Fitting a nanobody to an Arenimonas cupin protein

This site posed a problem of mixed chemistry: its strands and loops placed aromatic and aliphatic side chains among charged ones, so a binder had to cover nonpolar surface without burying charges unpartnered. The target was an (S)-ureidoglycine aminohydrolase cupin domain-containing protein from Arenimonas, and the binder was a nanobody, with binding loops CDR1, CDR2 and CDR3. All structures and binding effects were computed rather than measured, and may be mistaken.

Target sequence: MSSPHVISLPVAVAHEESPVAADRVLSGEPVQSTWLEYADEGSGFYVGRWRCTPGKWRIAYTEQEYCLVLSGTSVLTAEDGTALTVRAGDAFVIPAGFRGTWEVLETTTKRFVIHEPAGGG

Starting nanobody: DVQLVESGGGLVQAGGSLRLSCAASGFTISATVMYWGRQAPGKGREWVSGIGLNEGDIAYASSVKGRFTISRDNAKNTLYLQMNNLKPEDTALYYCARRSFDPGSSYYWGQGTQVTVSS

Here is the predicted structure of the unmutated complex.
Amino acid sequence: MSSPHVISLPVAVAHEESPVAADRVLSGEPVQSTWLEYADEGSGFYVGRWRCTPGKWRIAYTEQEYCLVLSGTSVLTAEDGTALTVRAGDAFVIPAGFRGTWEVLETTTKRFVIHEPAGGG
Amino acid sequence: DVQLVESGGGLVQAGGSLRLSCAASGFTISATVMYWGRQAPGKGREWVSGIGLNEGDIAYASSVKGRFTISRDNAKNTLYLQMNNLKPEDTALYYCARRSFDPGSSYYWGQGTQVTVSS
């Protein structure tokens, strides 16, 4: 296979908008939009953008995720109550196995990179 | 809103073939990562195969590589799994899924279609 080309971001892609599933919502009516910009199934490497309106819901991660907040304000809270507030310019990692909540205080947009090897699901 | 409906399962003798279909609605499969998974009685779900956004971005579980082929028809919004050289250990309920990249979400699964491989 010849060498692939470098891909400039953002990539113009269709996005899907959906409410967070009601059984996970703790407050508000958060609505998510996701732009999946790059996927490699062999390595489990995914890149995109995400936006969500205010609300709070339960999250549980099997994947590793790098996030860079582009706008807005959110709080991630672990099961033991440890909280991290993030806003534009902040970057963070959600490790595999994390369980807690995501609260969007102001509509939040982020770039994400996800790693979850094929067959991990 | 989002729906995945599998079909094409059945009873087949070892060494035989089946082709599964997964009709999707409420989203466009060409813009998403799609998977096939399976669940044998008394076991957890096993990932079988995945197809990404680009032609050729395909992966298989080692247990099925060389025997199964994943594909999709974007015009019909339908995912396929061609299963050849079937073995009794392939007996399972087969599900298609849309991979989610939203925080705390994993997959949207279909209802499944039963494949039974007799020895």
């Amino acid at each position: 296979m010849s060498s692939p080309h470098v891909i400039s971001l953002p990539v113009a892609v269709a996005h899907e908008e959906s409410p967070v599933a009601a059984d996970r919502v703790l407050s508000g009516e958060p609505v998510q939009s996701t732009w999946l910009e790059y996927a490699d199934e062999g390595s489990g490497f995914y890149v995109g953008r995400w936006r969500c309106t205010p609300g709070k819901w339960r999250i549980a991660y099997t994947e590793q995720e790098y996030c860079l907040v582009l706008s807005g304000t959110s709080v991630l809270t672990a099961e033991d109550g440890t909280a991290l507030t993030v806003r534009a310019g902040d970057a963070f990692v959600i490790p595999a196995g994390f369980r807690g909540t995501w609260e969007v205080l102001e509509t939040t947009t982020k770039r994400f990179v996800i790693h979850e090897p094929a067959g991990g699901g | 809103d989002v729906q995945l409906v599998e079909s094409g399962g059945g009873l087949v003798q070892a060494g035989g073939s089946l082709r599964l279909s997964c009709a999707a609605s409420g989203f466009t499969i060409s813009a998403t990562v799609m998977y096939w998974g399976r669940q044998a009685p008394g076991k957890g779900r096993e990932w079988v195969s995945g197809i990404g956004l680009n032609e050729g971005d395909i992966a298989y579980a080692s247990s099925v590589k060389g025997r199964f082929t994943i594909s999709r028809d974007n015009a019909k919004n339908t995912l396929y799994l061609q299963m050849n050289n079937l073995k009794p250990e392939d007996t399972a309920l087969y599900y298609c899924a849309r991979r989610s990249f939203d925080p705390g979400s994993s997959y949207y699964w279909g209802q499944g279609t039963q494949v039974t491989v007799s020895s």

Residues are numbered sequentially along each chain, not by an antibody convention, and belong to the nanobody unless marked as the target's. Each trial mutated the reference, meaning the best design so far.

1. With aspartate in place of Ser100 and lysine in place of Ser106, both in CDR3, the nanobody was a better predicted binder than the starting reference. Neither serine had held a steady contact, nor did Asp100. Lys106 formed a salt bridge with target Glu116 and a hydrogen bond to target Thr62, a plausible but unisolated source of the gain. Both mutations were kept.

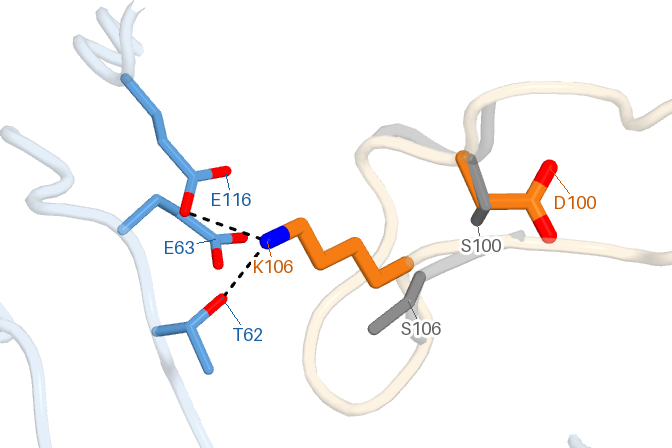
Aspartate in place of Ser100 and lysine in place of Ser106, with old side chains gray, new ones orange, and target Thr62, Glu63 and Glu116 blue. Throughout, dashed lines are the polar contacts of just the one model drawn; only those that persist from model to model count as bonds in the text.

2. The predicted effect of tyrosine in place of Thr28 and methionine in place of Leu53 was weaker binding. In CDR1, position 28 lost its hydrogen bonding to target Glu16. In CDR2, methionine still lay against target Leu36 and Tyr38 but left target Ala39. The reference stood.

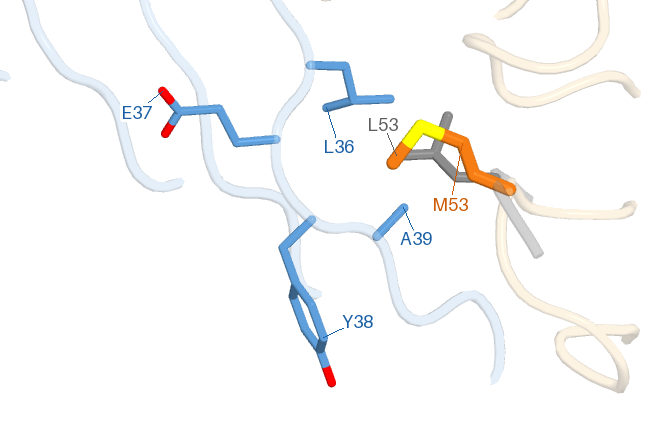
Methionine in place of Leu53, with target Leu36 to Ala39.

3. Leucine in place of Ile51 and methionine in place of Leu53 showed reduced binding in the prediction. Either residue at 51 only grazed target Glu41, while methionine traded target Ala39 for target Glu37. Recurring in another setback made methionine suspect, though it was never tested alone.

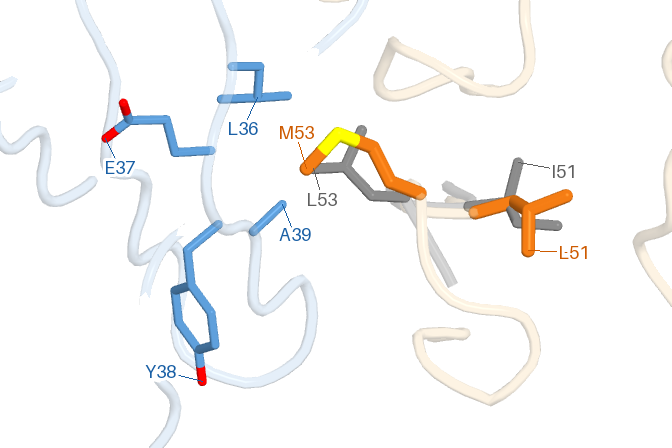
Leucine in place of Ile51 and methionine in place of Leu53, with target Leu36 to Ala39.

4. Phenylalanine in place of Leu53 and tyrosine in place of Phe101 made a far worse predicted binder than the reference. Phe101 in CDR3 had nestled among target Leu36, Tyr46, Phe112 and Ile114, where a hydroxyl might be costly to bury. The variant could not be placed reliably, so this remained conjecture.

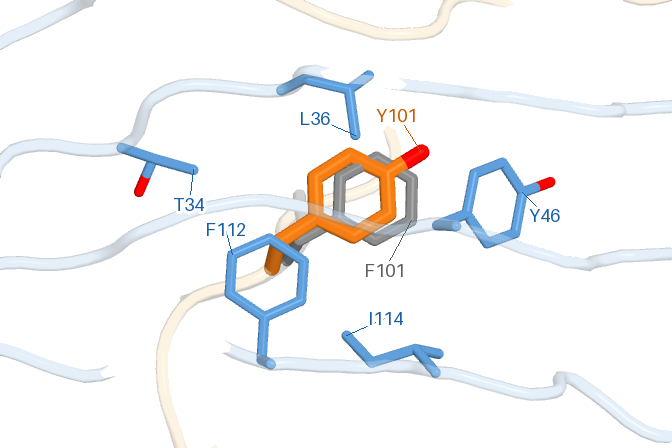
Tyrosine in place of Phe101, with target Leu36, Tyr46, Phe112 and Ile114.

5. The expected effect of arginine in place of Phe27 and methionine in place of Gly104 was much weaker binding. Phe27 in CDR1 had merely brushed target Glu16, while the Gly104 backbone in CDR3 had hydrogen-bonded to target Arg24. No trustworthy complex emerged; either mutation might have disturbed its loop's shape.

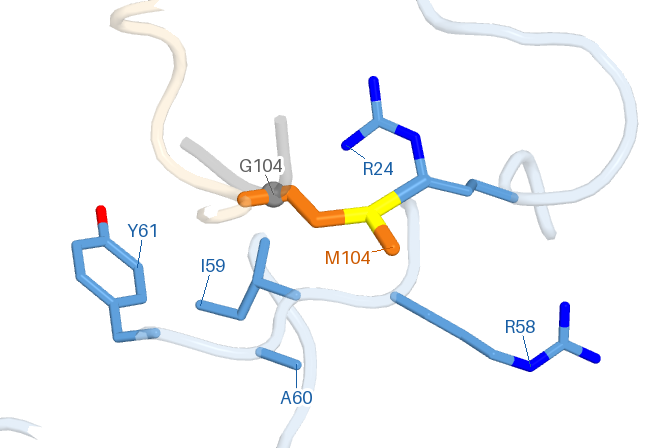
Methionine in place of Gly104, with target Arg24 and Arg58 to Tyr61.

6. Serine in place of Val33 and glycine in place of Asp102 showed improved binding in the model. In CDR1, packing against target Tyr46 gave way to a hydrogen bond with target Glu41, whose carboxylate suits a hydroxyl donor. In CDR3, Gly102 surrendered a hydrogen bond to target Thr34, but Asp100 gained one to target Gln32 and Pro103 settled against target Trp57, perhaps because the loop bent more freely. Both mutations entered the reference.

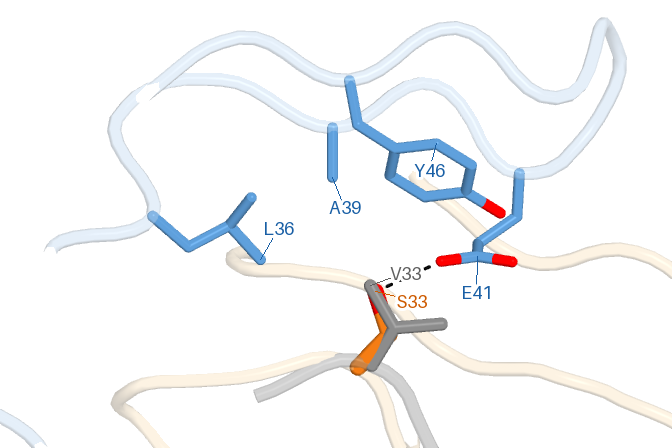
Serine in place of Val33, with target Glu41 and Tyr46.

7. Arginine in place of Gly52 and histidine in place of Lys106 gave a far worse predicted binder. Lys106 had by now come to lie near the like charge of target Arg24, which histidine only skimmed. The nanobody shifted, separating Ser33 from target Glu41 and Leu53 from target Leu36, possibly because CDR2 lacked room for arginine.

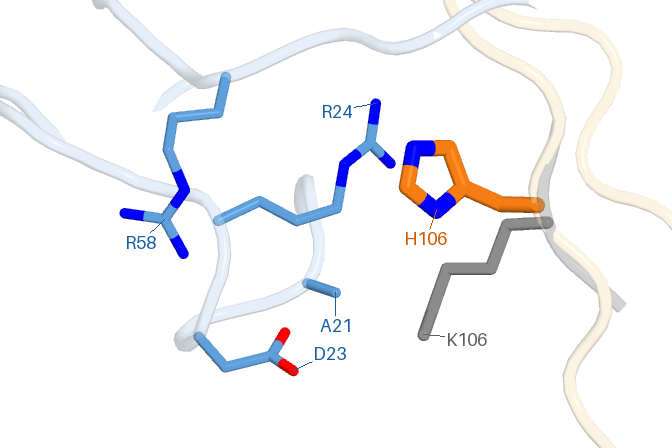
Histidine in place of Lys106, with target Asp23, Arg24 and Arg58.

8. The computed result of tryptophan in place of Ser33 and serine in place of Tyr107 was much weaker binding. Ser33 had bonded to target Glu41, and Tyr107 in CDR3 had rested on target Gly121. An indole may have been too bulky at 33, but no dependable structure was available to check.

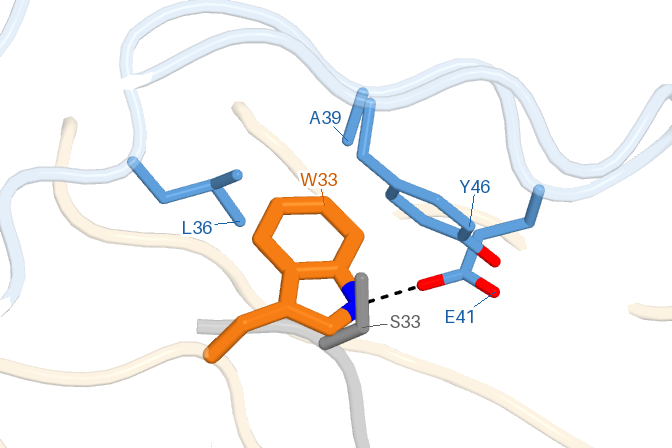
Tryptophan in place of Ser33, with target Glu41 and Tyr46.

9. Phenylalanine in place of Arg99 and tyrosine in place of Pro103, both in CDR3, showed sharply reduced computed binding. The nanobody moved, and Phe99 found nonpolar contacts but forfeited the salt bridge to target Glu116. Tyr103 lay against target Arg24, abandoning proline's seat among target Trp50, Trp57, Trp102 and Lys110. Added aromatic surface apparently could not replace matched charge and shape.

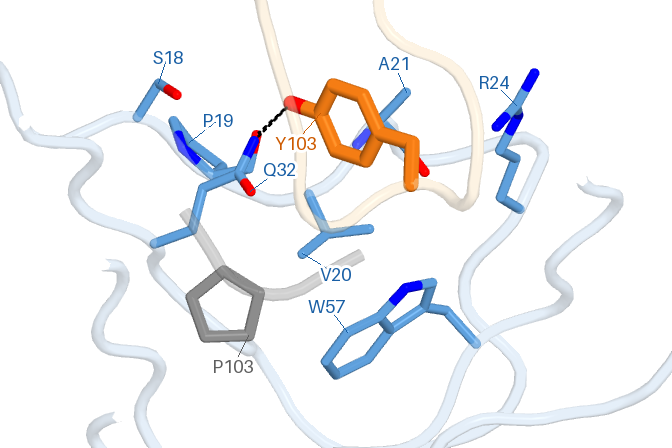
Tyrosine in place of Pro103, with target Arg24, Gln32 and Trp57, and the old binder overlaid on the new pose.

10. With valine in place of Ala31 and serine in place of Lys106, the variant was predicted to be about as good a binder as the reference. Val31 in CDR1 pressed more closely on target Ala14, and Ser106 removed a positive charge near target Arg24. Lysine thus seemed dispensable in this setting, but neither mutation was kept.

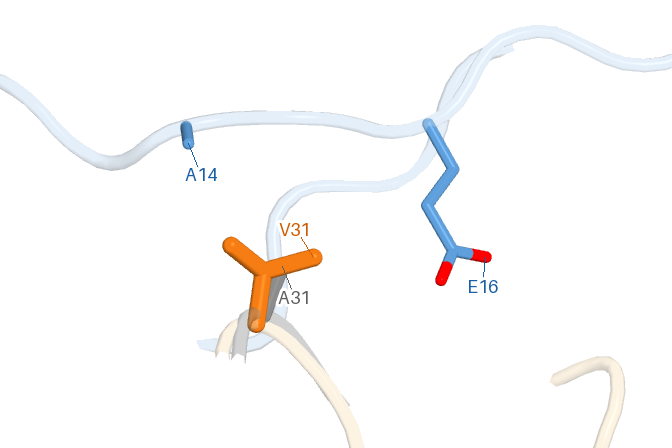
Valine in place of Ala31, with target Ala14 and Glu16.

11. The modelled effect of glycine in place of Ser33 and alanine in place of Gly52 was much weaker binding. The serine's hydrogen bond to target Glu41 vanished, and Ala52 brought a methyl group against that residue. Exchanging a polar partner for a nonpolar neighbor probably suited the carboxylate poorly.

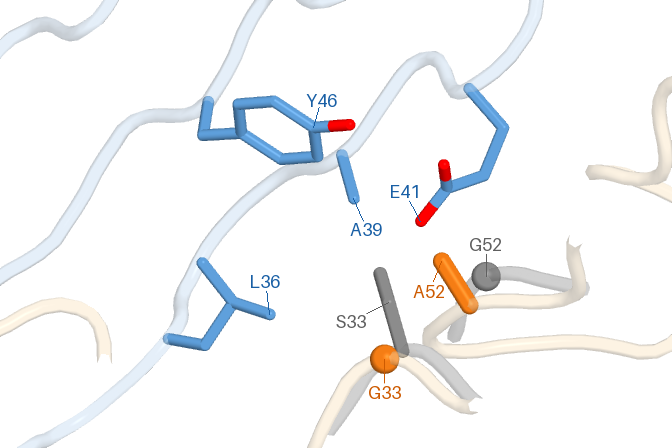
Glycine in place of Ser33 and alanine in place of Gly52, with target Ala39 and Glu41.

12. Threonine in place of Ile58 and glycine in place of Ser105 showed improved predicted binding. Thr58 in CDR2 scarcely reached target Glu41, and Gly105 gave up backbone hydrogen bonds to target Ala60 and Glu63. However, Asp100 gained a salt bridge to target Arg24, and the Pro103 backbone bonded to target Arg24 and Trp57, suggesting that CDR3 had reseated itself. Both mutations were carried forward.

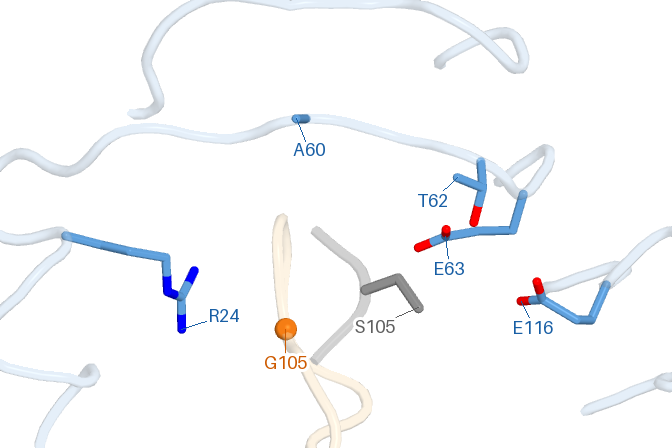
Glycine in place of Ser105, with target Arg24, Ala60 and Glu63.

13. Valine in place of Leu53 and tyrosine in place of Asp57 made a far worse modelled binder than the new reference. Leucine had spanned target Leu36, Glu37 and Tyr38, whereas the shorter valine reached only the first. Tyr57, also in CDR2, met target Tyr38 but lost aspartate's packing on target Asp40 and Glu41 and its hydrogen bond to the latter's backbone.

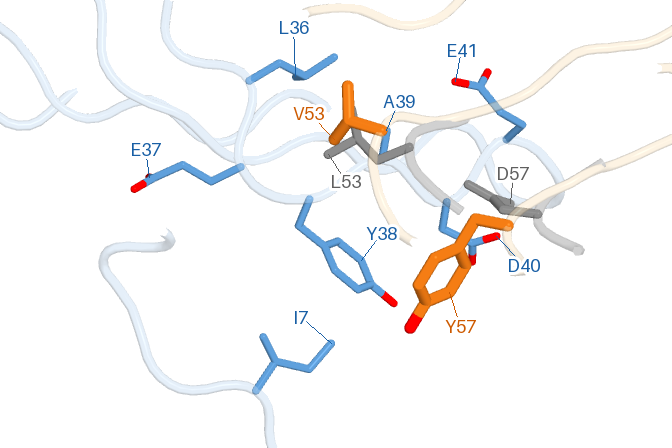
Valine in place of Leu53 and tyrosine in place of Asp57, with target Leu36 to Glu41.

14. The predicted effect of tyrosine in place of Asp100 and alanine in place of Gly104 was much weaker binding. Tyr100 lost the salt bridge to target Arg24 and the hydrogen bond to target Gln32. New packing by Ala104 on target Val20, Gln32 and Trp57 apparently did not compensate.

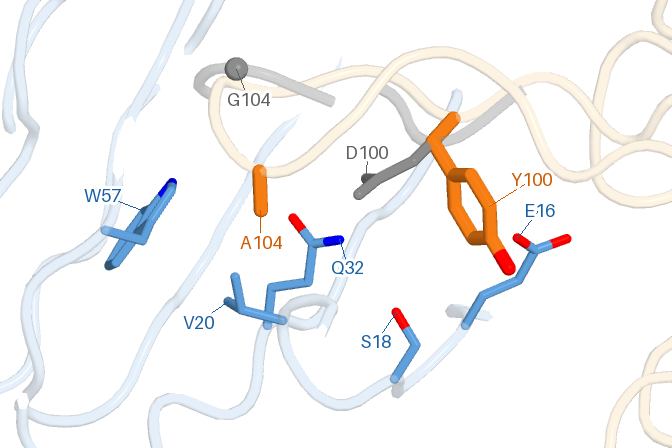
Tyrosine in place of Asp100 and alanine in place of Gly104, with target Val20, Gln32 and Trp57, and the old binder overlaid on the new pose.

15. Serine in place of Gly50 and leucine in place of Pro103 showed reduced binding in the model. Ser50 in CDR2 leaned on target Glu41, while Tyr35 lost its hold there. Leu103 still met target Trp50 and Trp57 but not target Trp102 or Lys110, suggesting again that proline's compact ring fitted more closely.

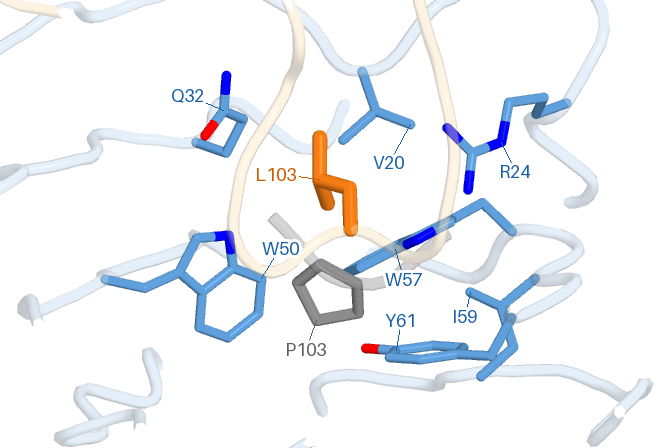
Leucine in place of Pro103, with target Gln32, Trp50 and Trp57.

16. Valine in place of Leu53 and arginine in place of Ala59 gave a far worse predicted binder. Valine again reached only target Leu36. Arg59 in CDR2 touched target Glu41 without forming a salt bridge, and Asp57 lost its grip on target Asp40 and Glu41. Placing opposite charges nearby did not ensure their pairing.

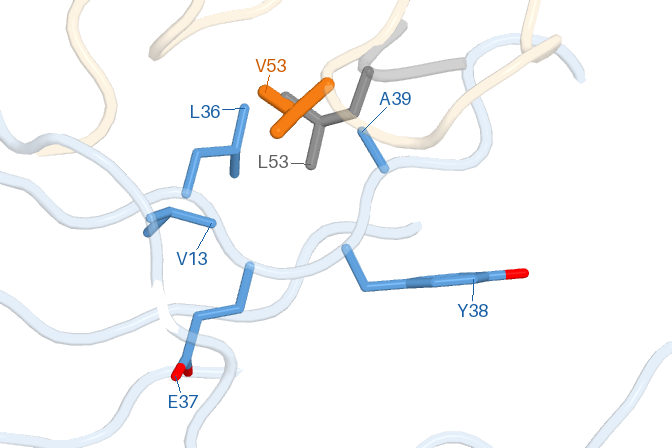
Valine in place of Leu53, with target Leu36 to Ala39.

17. The expected effect of leucine in place of Asp100 and glutamine in place of Gly102 was weaker binding. Leucine could not maintain the polar links to target Arg24 and Gln32. Gln102 packed against target Gln32 and Lys106 regained its salt bridge to target Glu116, but Pro103 lost contacts with target Arg24 and Trp57. Neither mutation was kept.

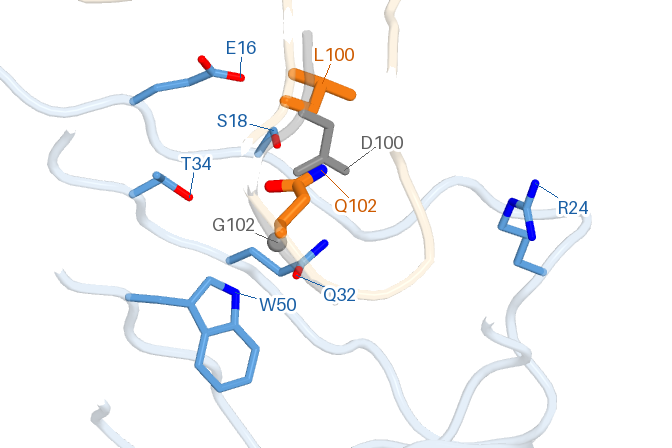
Leucine in place of Asp100 and glutamine in place of Gly102, with target Arg24, Gln32 and Trp50.

The best design came from trial 12 and carried Ser33, Thr58, Asp100, Gly102, Gly105 and Lys106. It was predicted to bind far better than the start, through a confidently modelled interface.

Final nanobody: DVQLVESGGGLVQAGGSLRLSCAASGFTISATSMYWGRQAPGKGREWVSGIGLNEGDTAYASSVKGRFTISRDNAKNTLYLQMNNLKPEDTALYYCARRDFGPGGKYYWGQGTQVTVSS

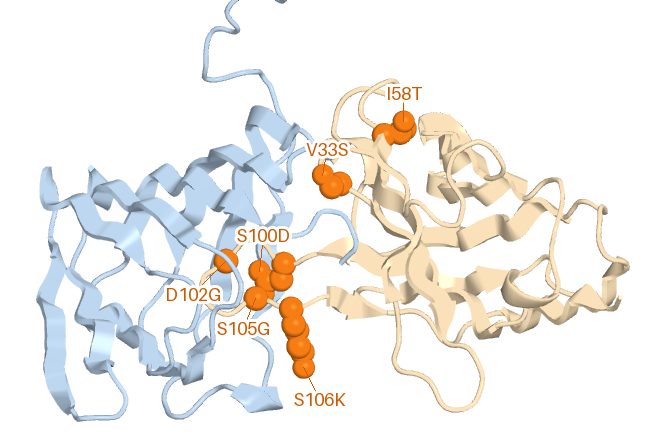
The final complex, with the target pale blue, the nanobody pale orange, and side chains differing from the start as orange spheres.

Because mutations came in pairs, preferences at single positions remained inferences. The predictions favored closely fitted nonpolar anchors: leucine at 53 along target Leu36 to Tyr38, phenylalanine at 101 against target Leu36, Tyr46 and Phe112, and proline at 103 among the target's tryptophans. They favored complementary charges nearby, pairing Arg98 with target Glu16, Arg99 with target Glu116, and Asp100 with target Arg24. Target Glu41 was best served by hydroxyl donors at 33 and 35, small neighbors at 50, 52 and 59, and Asp57 bonding to its backbone despite their like charges. Glycines at 102, 104 and 105 seemed to let CDR3 settle against the target. The predictions argued against crowding target Glu41, resizing the anchors, or trading salt bridges for nonpolar bulk.